# Editing a nanobody against an RNA-binding protein from Chloroflexota

The target, an RNA-binding protein from Chloroflexota (possibly a single domain of it): MVAKEGKMCLAKVYLSTNGQRELLVEEVTSLKIEGKMLHLRTLFGEQKEIAAAVREVDFQNSTITLDKLG

The starting nanobody, numbered sequentially along its chain: QVQLQESGGGLVQPGGSLRLSCAASGDGFDTYPVGWYRQAPGHQRELVAVKVSEDLTAYTESVKGRFTISRDNARKMVYLQMNSLKPEDTAVYYCNASNDLFGEGEPGEGTYWGQGTQVTVSS

Co-folded model of the target and the binder:
């Protein structure tokens, strides 16, 4: 819903495992890609790290789908 | 770091095509997702296309099927092929390299912008 200064606003990030998607975290404001590690930050300042690849980005709906590595 | 310079903008008629180029210099370009953004007068800068990896490219809905982003790491170039141009595509186009999918990220490291190139689509 909320858009900020040219960023994808408050994204929902899903984890895809074996063809199923589950909501991993919402209200994400930053997703940094460093090698095989993703660093997510939420609106509330929480940070999460996950070994995953980005499978899909939907800028219209502010959703991101990840594939877990390993 | 990374320094970016766009070229290839110009005046073109509706239905026409342009190819934008973005020359990169500095260390680390090969590891960054790359993208193109645009800004029309009176509007905020908006995403046009991002190439996250060799296998993942995303476009804003209004340009799907008409624009293609590509990169050439050997020559340190990013391109935007724009076909079937419309007056609403008129804007300054900016090249971007960033490790944050949400665009600008925090000021400082990890996000870099070019100075922009003007595209005008008009009869």
């Amino acid at each position: 819903m909320v858009a900020k200064e040219g960023k994808m606003c408050l994204a929902k990030v899903y984890l895809s495992t074996n063809g199923q998607r589950e909501l991993l975290v919402e209200e994400v404001t930053s997703l940094k890609i460093e090698g095989k590690m993703l660093h997510l930050r939420t609106l509330f300042g929480e940070q999460k790290e996950i070994a995953a690849a980005v499978r899909e980005v939907d800028f219209q709906n502010s959703t991101i789908t990840l594939d877990k590595l390993g | 770091q990374v320094q970016l310079q766009e070229s290839g903008g110009g005046l073109v008629q509706p239905g026409g095509s342009l190819r934008l180029s973005c020359a990169a210099s500095g260390d680390g370009f090969d590891t960054y997702p790359v993208g193109w953004y645009r800004q029309a007068p009176g509007h905020q800068r908006e995403l046009v296309a991002v190439k996250v990896s060799e296998d993942l490219t995303a476009y804003t809905e209004s340009v799907k099927g008409r624009f293609t982003i590509s990169r050439d790491n050997a020559r340190k170039m990013v391109y935007l092929q724009m076909n079937s141009l419309k007056p609403e595509d008129t804007a300054v186009y900016y090249c971007n390299a960033s490790n944050d999918l949400f665009g600008e990220g925090e000021p400082g490291e990890g996000t870099y912008w070019g100075q922009g190139t003007q595209v005008t689509v008009s009869s």

All structures and binding effects described here were predicted by computation, and none was measured.

## F102->L

The first variant, F102->L in the binder's CDR3, was expected to help binding. The phenylalanine had rested against target residues M8, A11, V28, T29, S30, L31 and I64, a largely nonpolar patch. Leucine kept all but T29, and new backbone hydrogen bonds joined binder R45 to target G6 and binder G103 to target T29. The smaller side chain may have let the neighbouring backbone settle closer. This variant became the template, the best design so far and the basis for further edits.

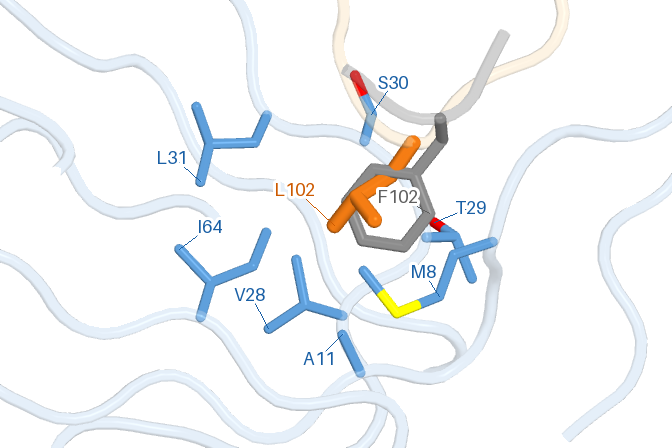
F102->L, with the old side chain in gray, the new one in orange, and target residues M8, A11, V28, T29, S30, L31 and I64 in blue. In every panel, a dashed line is a polar contact in that particular model; the text goes by what most predictions agree on, which may be fewer bonds.

## N99->A

N99->A, also in CDR3, was expected to hurt. Alanine preserved the asparagine's backbone hydrogen bond to target I33, but the bond between binder R45 and target G6 disappeared. A backbone bond needs no particular side chain, so the asparagine probably contributed something more, perhaps to the shape of the loop. The template kept N99.

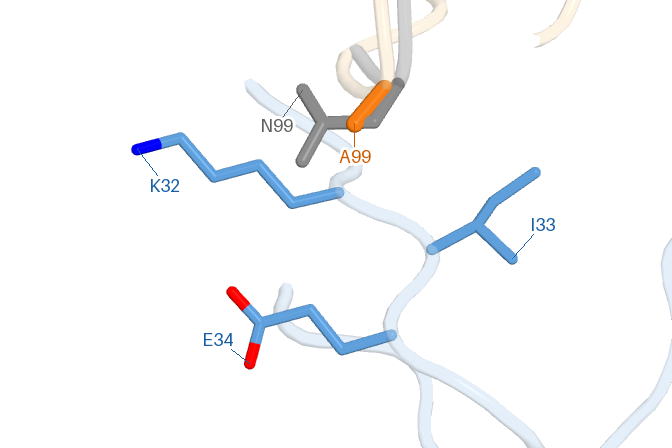
N99->A beside target K32, I33 and E34.

## D100->L

With D100->L in CDR3, the expected harm was large. The aspartate had lain against target S30 and K32 while hydrogen-bonding to S30 and the backbone of L31. Leucine is similar in size but has no polar side-chain atoms to offer this surface. No reliable bound arrangement emerged, leaving the cause uncertain, and the edit was dropped.

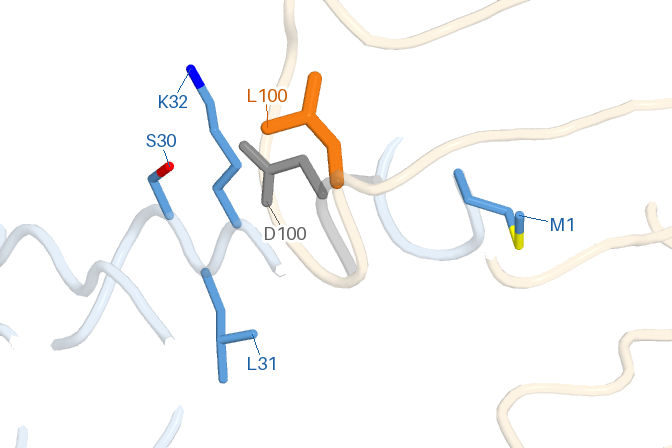
D100->L with target M1, S30, L31 and K32.

## T111->S

T111->S was expected to make little difference. Neither threonine nor serine at this CDR3 position touched the target consistently, so removing a methyl group had no evident bearing on the interface. The template was unchanged.

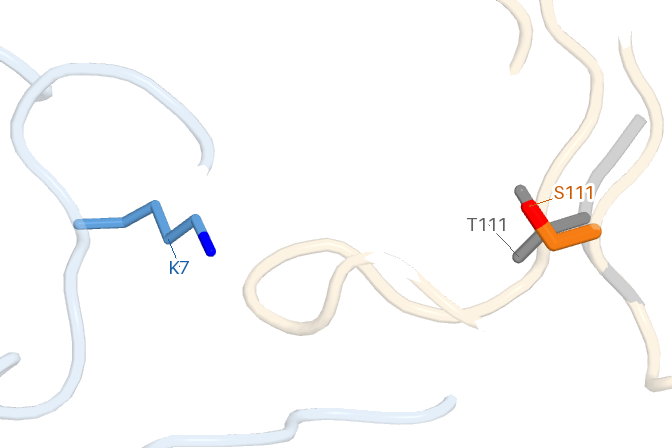
T111->S shown with target K7.

## Y59->S/S98->R/N99->F

Together, Y59->S/S98->R/N99->F were expected to hurt. In CDR2, binder Y59 had grazed target F59, and serine lost even that. Position 98 in CDR3 had no lasting contact as either serine or arginine. Phenylalanine at 99 only brushed target L31 and K32, giving up the backbone bond to target I33. The bonds from binder R45 to target G6 and binder G103 to target T29 also went. The loop may have shifted, though no single edit could be blamed, and none was kept.

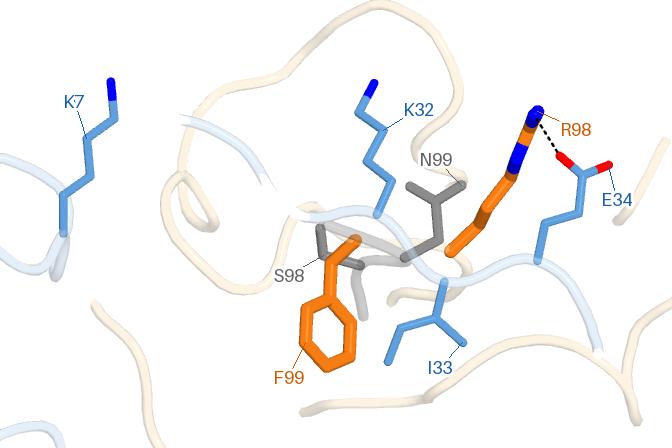
N99->F and S98->R with target K7, K32, I33 and E34.

## N99->S

The prediction for N99->S was that it would hurt. Like alanine, serine held the backbone bond to target I33 while binder R45 lost its bond to target G6. Binder L102 also came away from target M8. A small polar side chain was apparently no substitute for asparagine, which stayed in the template.

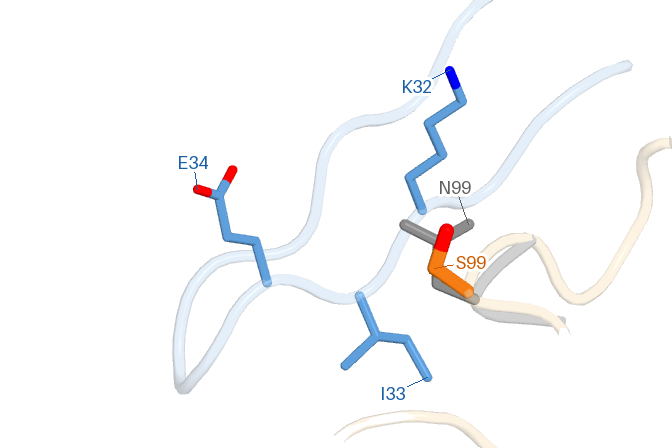
N99->S beside target K32, I33 and E34.

## L101->A

L101->A in CDR3 was expected to hurt greatly. The leucine had paired its backbone with target L31 and set its side chain against target L31, I33 and V54. The alanine variant could not be placed on the target with confidence. Alanine can form the same backbone bond, so the likely loss was the hydrocarbon bulk covering those nonpolar residues. L101 was retained.

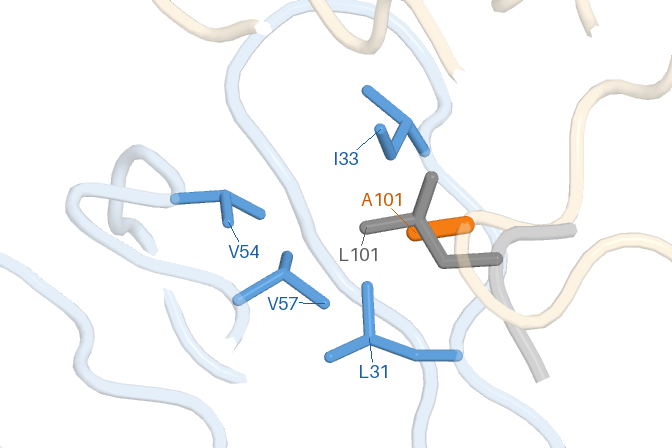
L101->A with target L31, I33, V54 and V57.

## D100->Y

D100->Y was expected neither to help nor to hurt appreciably. Tyrosine gave up the aspartate's hydrogen bonds and leaned only on target K32. Around it, binder N99 gained contact with target K32, binder L101 reached target V57, and binder L102 formed a backbone bond with target L31. Meanwhile, L102 left target A11, and binder G103 lost its bond to target T29.

These gains and losses may have cancelled. The aspartate's bonds were therefore replaceable, and a ring lying against lysine perhaps offered compensation that leucine could not. The template kept D100.

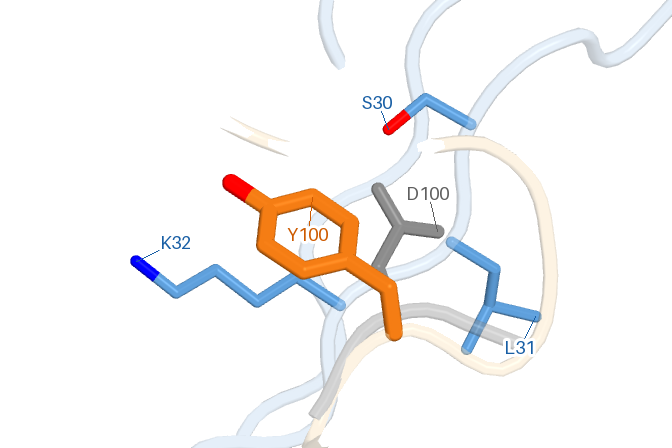
D100->Y with target S30, L31 and K32.

## L102->M

Exchanging one nonpolar residue for another, L102->M was expected to hurt. Methionine still met target M8, A11 and S30 and added L10 and T29, but it lost V28, L31 and I64. The backbone bonds from binder R45 and G103 to the target vanished too. The flexible, unbranched chain seemed to fit this patch less well than leucine and was not adopted.

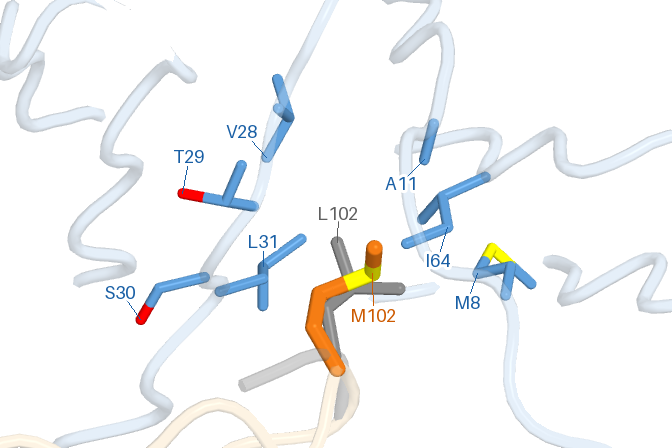
L102->M among target M8, A11, V28, T29, S30, L31 and I64.

## V50->F/L56->Y/G103->H

The combination V50->F/L56->Y/G103->H was expected to hurt severely. In the template's CDR2, V50 had touched target F59, and L56 had lain along target V54, R55 and E56. G103 in CDR3 had bonded to the backbone of target T29. Each edit put a ring at an existing contact, so crowding was plausible, but without a dependable model of the complex it could not be located. All were discarded.

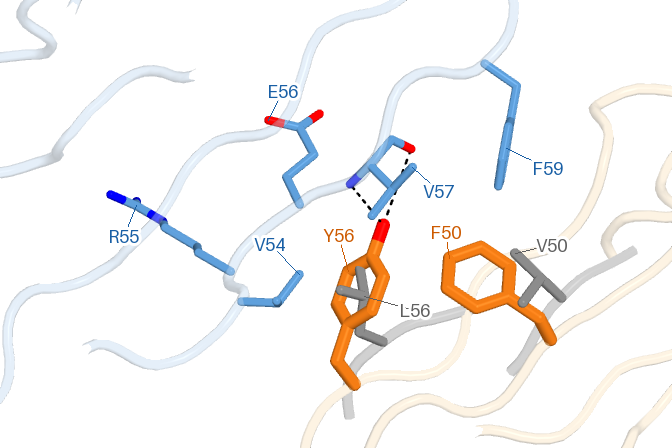
L56->Y and V50->F with target V54, R55, E56, V57 and F59.

## D30->E/L56->T/L102->I

D30->E/L56->T/L102->I was expected to help. Position 30 in CDR1 made no steady contact before or after. Threonine at 56 stayed against target V54 and R55, let go of E56, and hydrogen-bonded to the backbone of V54 and R55, which leucine's side chain cannot do. Isoleucine at 102 retained leucine's partners and added target T29. The new polar bonds and the reshaped nonpolar fit were both plausible contributors, but their effects were not separated. All three edits entered the template.

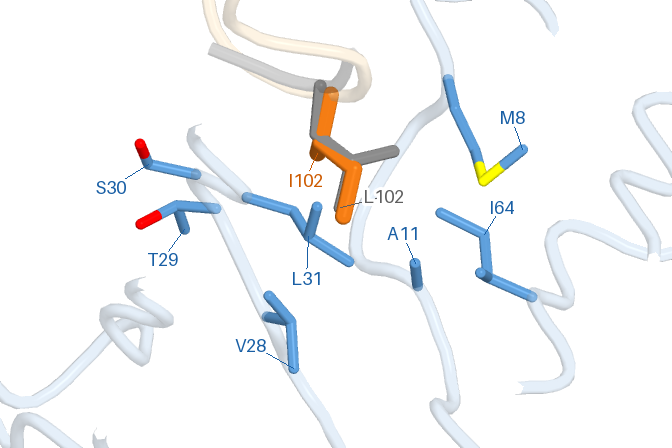
L102->I among target M8, A11, V28, T29, S30, L31 and I64.

## V50->I/S98->I/N99->G

For V50->I/S98->I/N99->G, the expected harm was large. Previously, binder V50 had rested on target F59, S98 had skimmed target K7, and N99 had bonded to the backbone of target I33. The variant yielded no trustworthy bound structure. Glycine may have loosened CDR3, or either isoleucine may have been too bulky. The template stood.

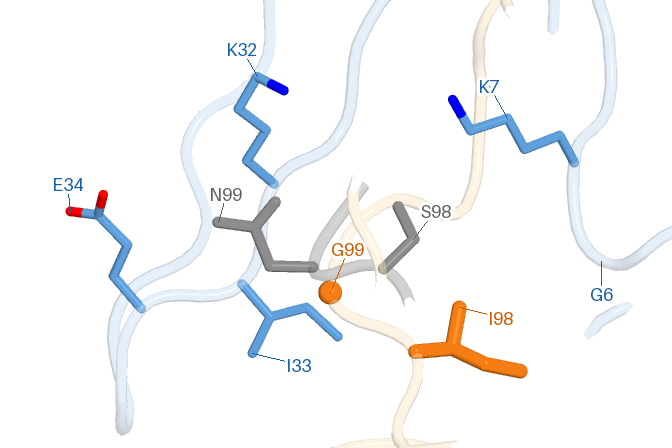
N99->G and S98->I with target G6, K7, K32, I33 and E34.

## N99->W

On its own, N99->W was expected to hurt greatly. Tryptophan preserved the backbone bond to target I33 and added contact with target K32 and E34, so the contacts did not explain the result. With both smaller and larger replacements faring worse, asparagine seemed particularly suited to this place in the loop, and it remained.

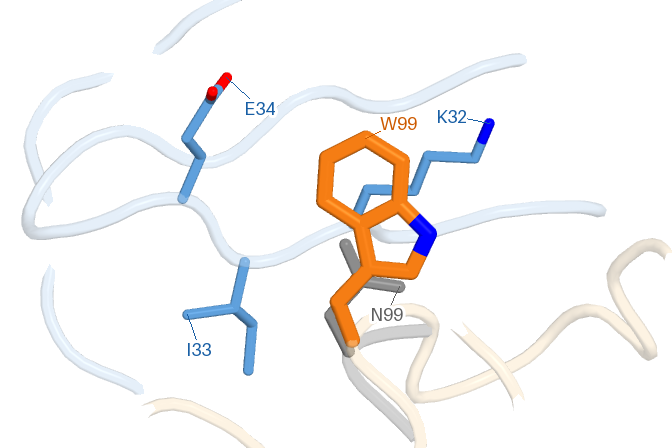
N99->W beside target K32, I33 and E34.

## Y59->F

Essentially no change was expected from Y59->F. With or without its hydroxyl, the binder's ring made only glancing contact with target F59. A close approach between the negative charges of binder E104 and target E5 disappeared, without an evident net benefit. The template retained tyrosine.

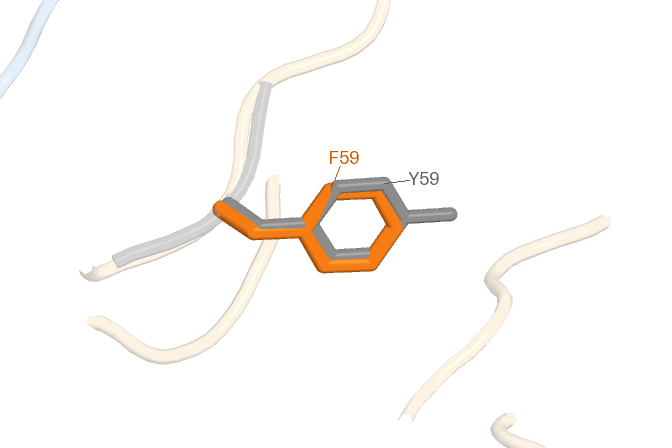
Y59->F, with no target residue near enough to be drawn.

## P33->I

In CDR1, P33->I was expected to help. The binder's proline had scarcely reached target I33, whereas isoleucine settled against it. Binder L101 in turn left target I33 and gained target V57 and I64. The new side chain appeared to take over one part of the nonpolar surface while L101 covered another. This variant became the template.

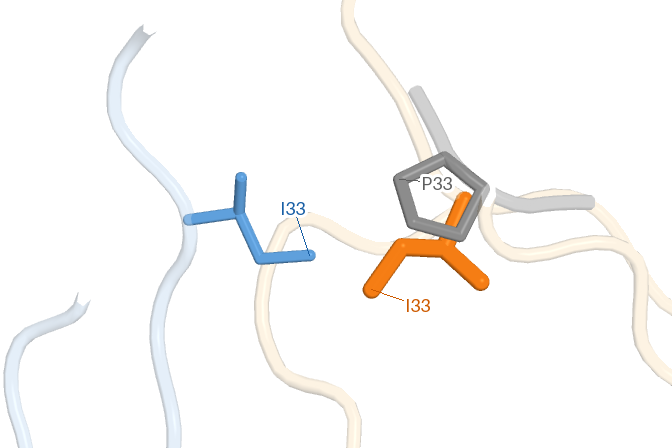
Binder edit P33->I beside target I33.

## S98->M

S98->M was expected to hurt. In the current template, the serine hydrogen-bonded to target K7, which methionine only grazed. Binder N99 also lost its backbone bond to target I33, and binder L101 lost target V57. A long nonpolar side chain here probably both removed a polar link and disturbed the adjoining loop. S98 was kept.

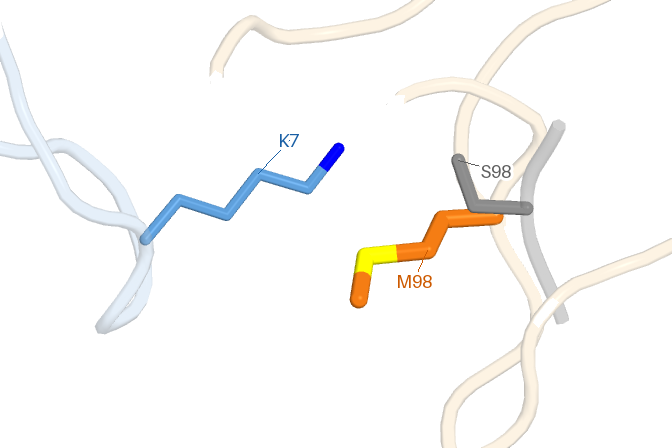
S98->M beside target K7.

## I33->V/S98->R/I102->D

Heavy harm was expected from I33->V/S98->R/I102->D, for which no convincing complex was obtained. Valine shortened the binder side chain touching target I33, and arginine replaced the serine bonded to target K7. Aspartate introduced a charge where isoleucine had covered target M8, V28, L31, I64 and their neighbours. Burying a charge among such residues is generally costly, but this edit was not tested alone. None was carried forward.

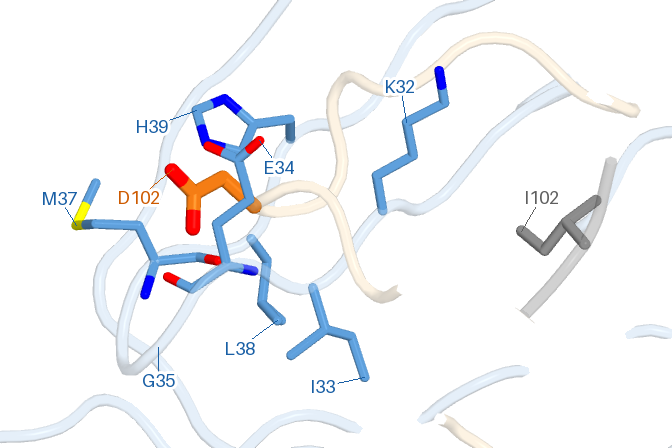
I102->D, with the variant overlaid on the earlier design's pose and target K32, I33, E34, G35, M37, L38 and H39 drawn.

## A58->V/D100->G/L101->I

A58->V/D100->G/L101->I was expected to hurt by a wide margin. A58 in CDR2 had fitted against target V57 and F59. Binder D100 had hydrogen-bonded to target K7, S30 and L31, and binder L101 had covered target L31, V54, V57 and I64. The variant's placement was too uncertain to read new contacts. Added bulk at 58, lost side-chain bonds at 100 or altered branching at 101 could each have mattered, and the template was left as it was.

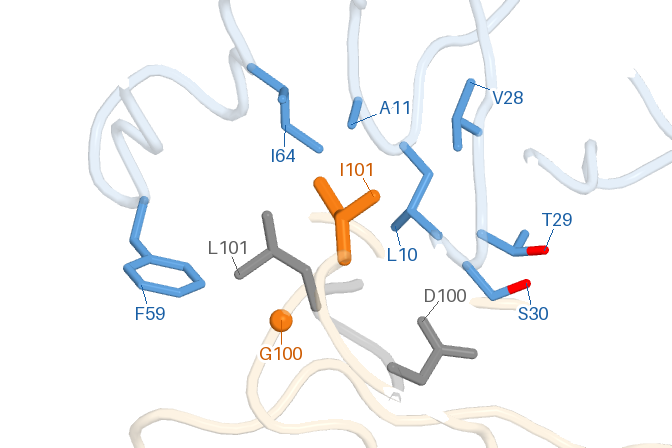
L101->I and D100->G with target L10, A11, V28, T29, S30, F59 and I64.

## The best design

The best design was the template established by P33->I, differing from the start by D30->E/P33->I/L56->T/F102->I. It was predicted to bind far better than the starting nanobody, with moderate confidence in the modelled interface.

Its sequence: QVQLQESGGGLVQPGGSLRLSCAASGDGFETYIVGWYRQAPGHQRELVAVKVSEDTTAYTESVKGRFTISRDNARKMVYLQMNSLKPEDTAVYYCNASNDLIGEGEPGEGTYWGQGTQVTVSS

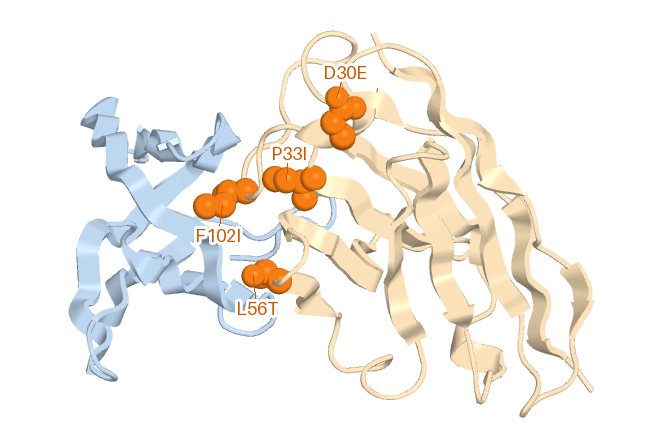
The final complex, with the target in pale blue, the binder in pale orange and side chains that differ from the start as orange spheres.

## What the target wants from a binder

The predictions favored a CDR3 lying along the target strand from T29 to I33, with backbone hydrogen bonds from binder positions 99, 101 and 103. They favored branched nonpolar side chains at its centre: leucine at 101 against target L31, V54, V57 and I64, and leucine or isoleucine at 102 against the patch around target M8, A11 and V28. Beside these, they preferred serine at 98 for target K7 and asparagine at 99. Position 100, facing target S30 and K32, accepted aspartate or tyrosine.

Outside CDR3, the predictions favored isoleucine at binder position 33 against target I33. Threonine at 56 bonded to the backbone of target V54, although its benefit was never isolated. Binder L47, V50 and A58 supplied nonpolar contact with target F59, while V52 met target V54 and framework Y37 met target G6 and K7.

The predictions argued against alanine at binder position 101, leucine at 100, methionine at 98 or 102, and every replacement tried at 99. Larger residues at 50, 58 or 103 and a charge at 102 also looked unfavorable, but only in combination with other edits.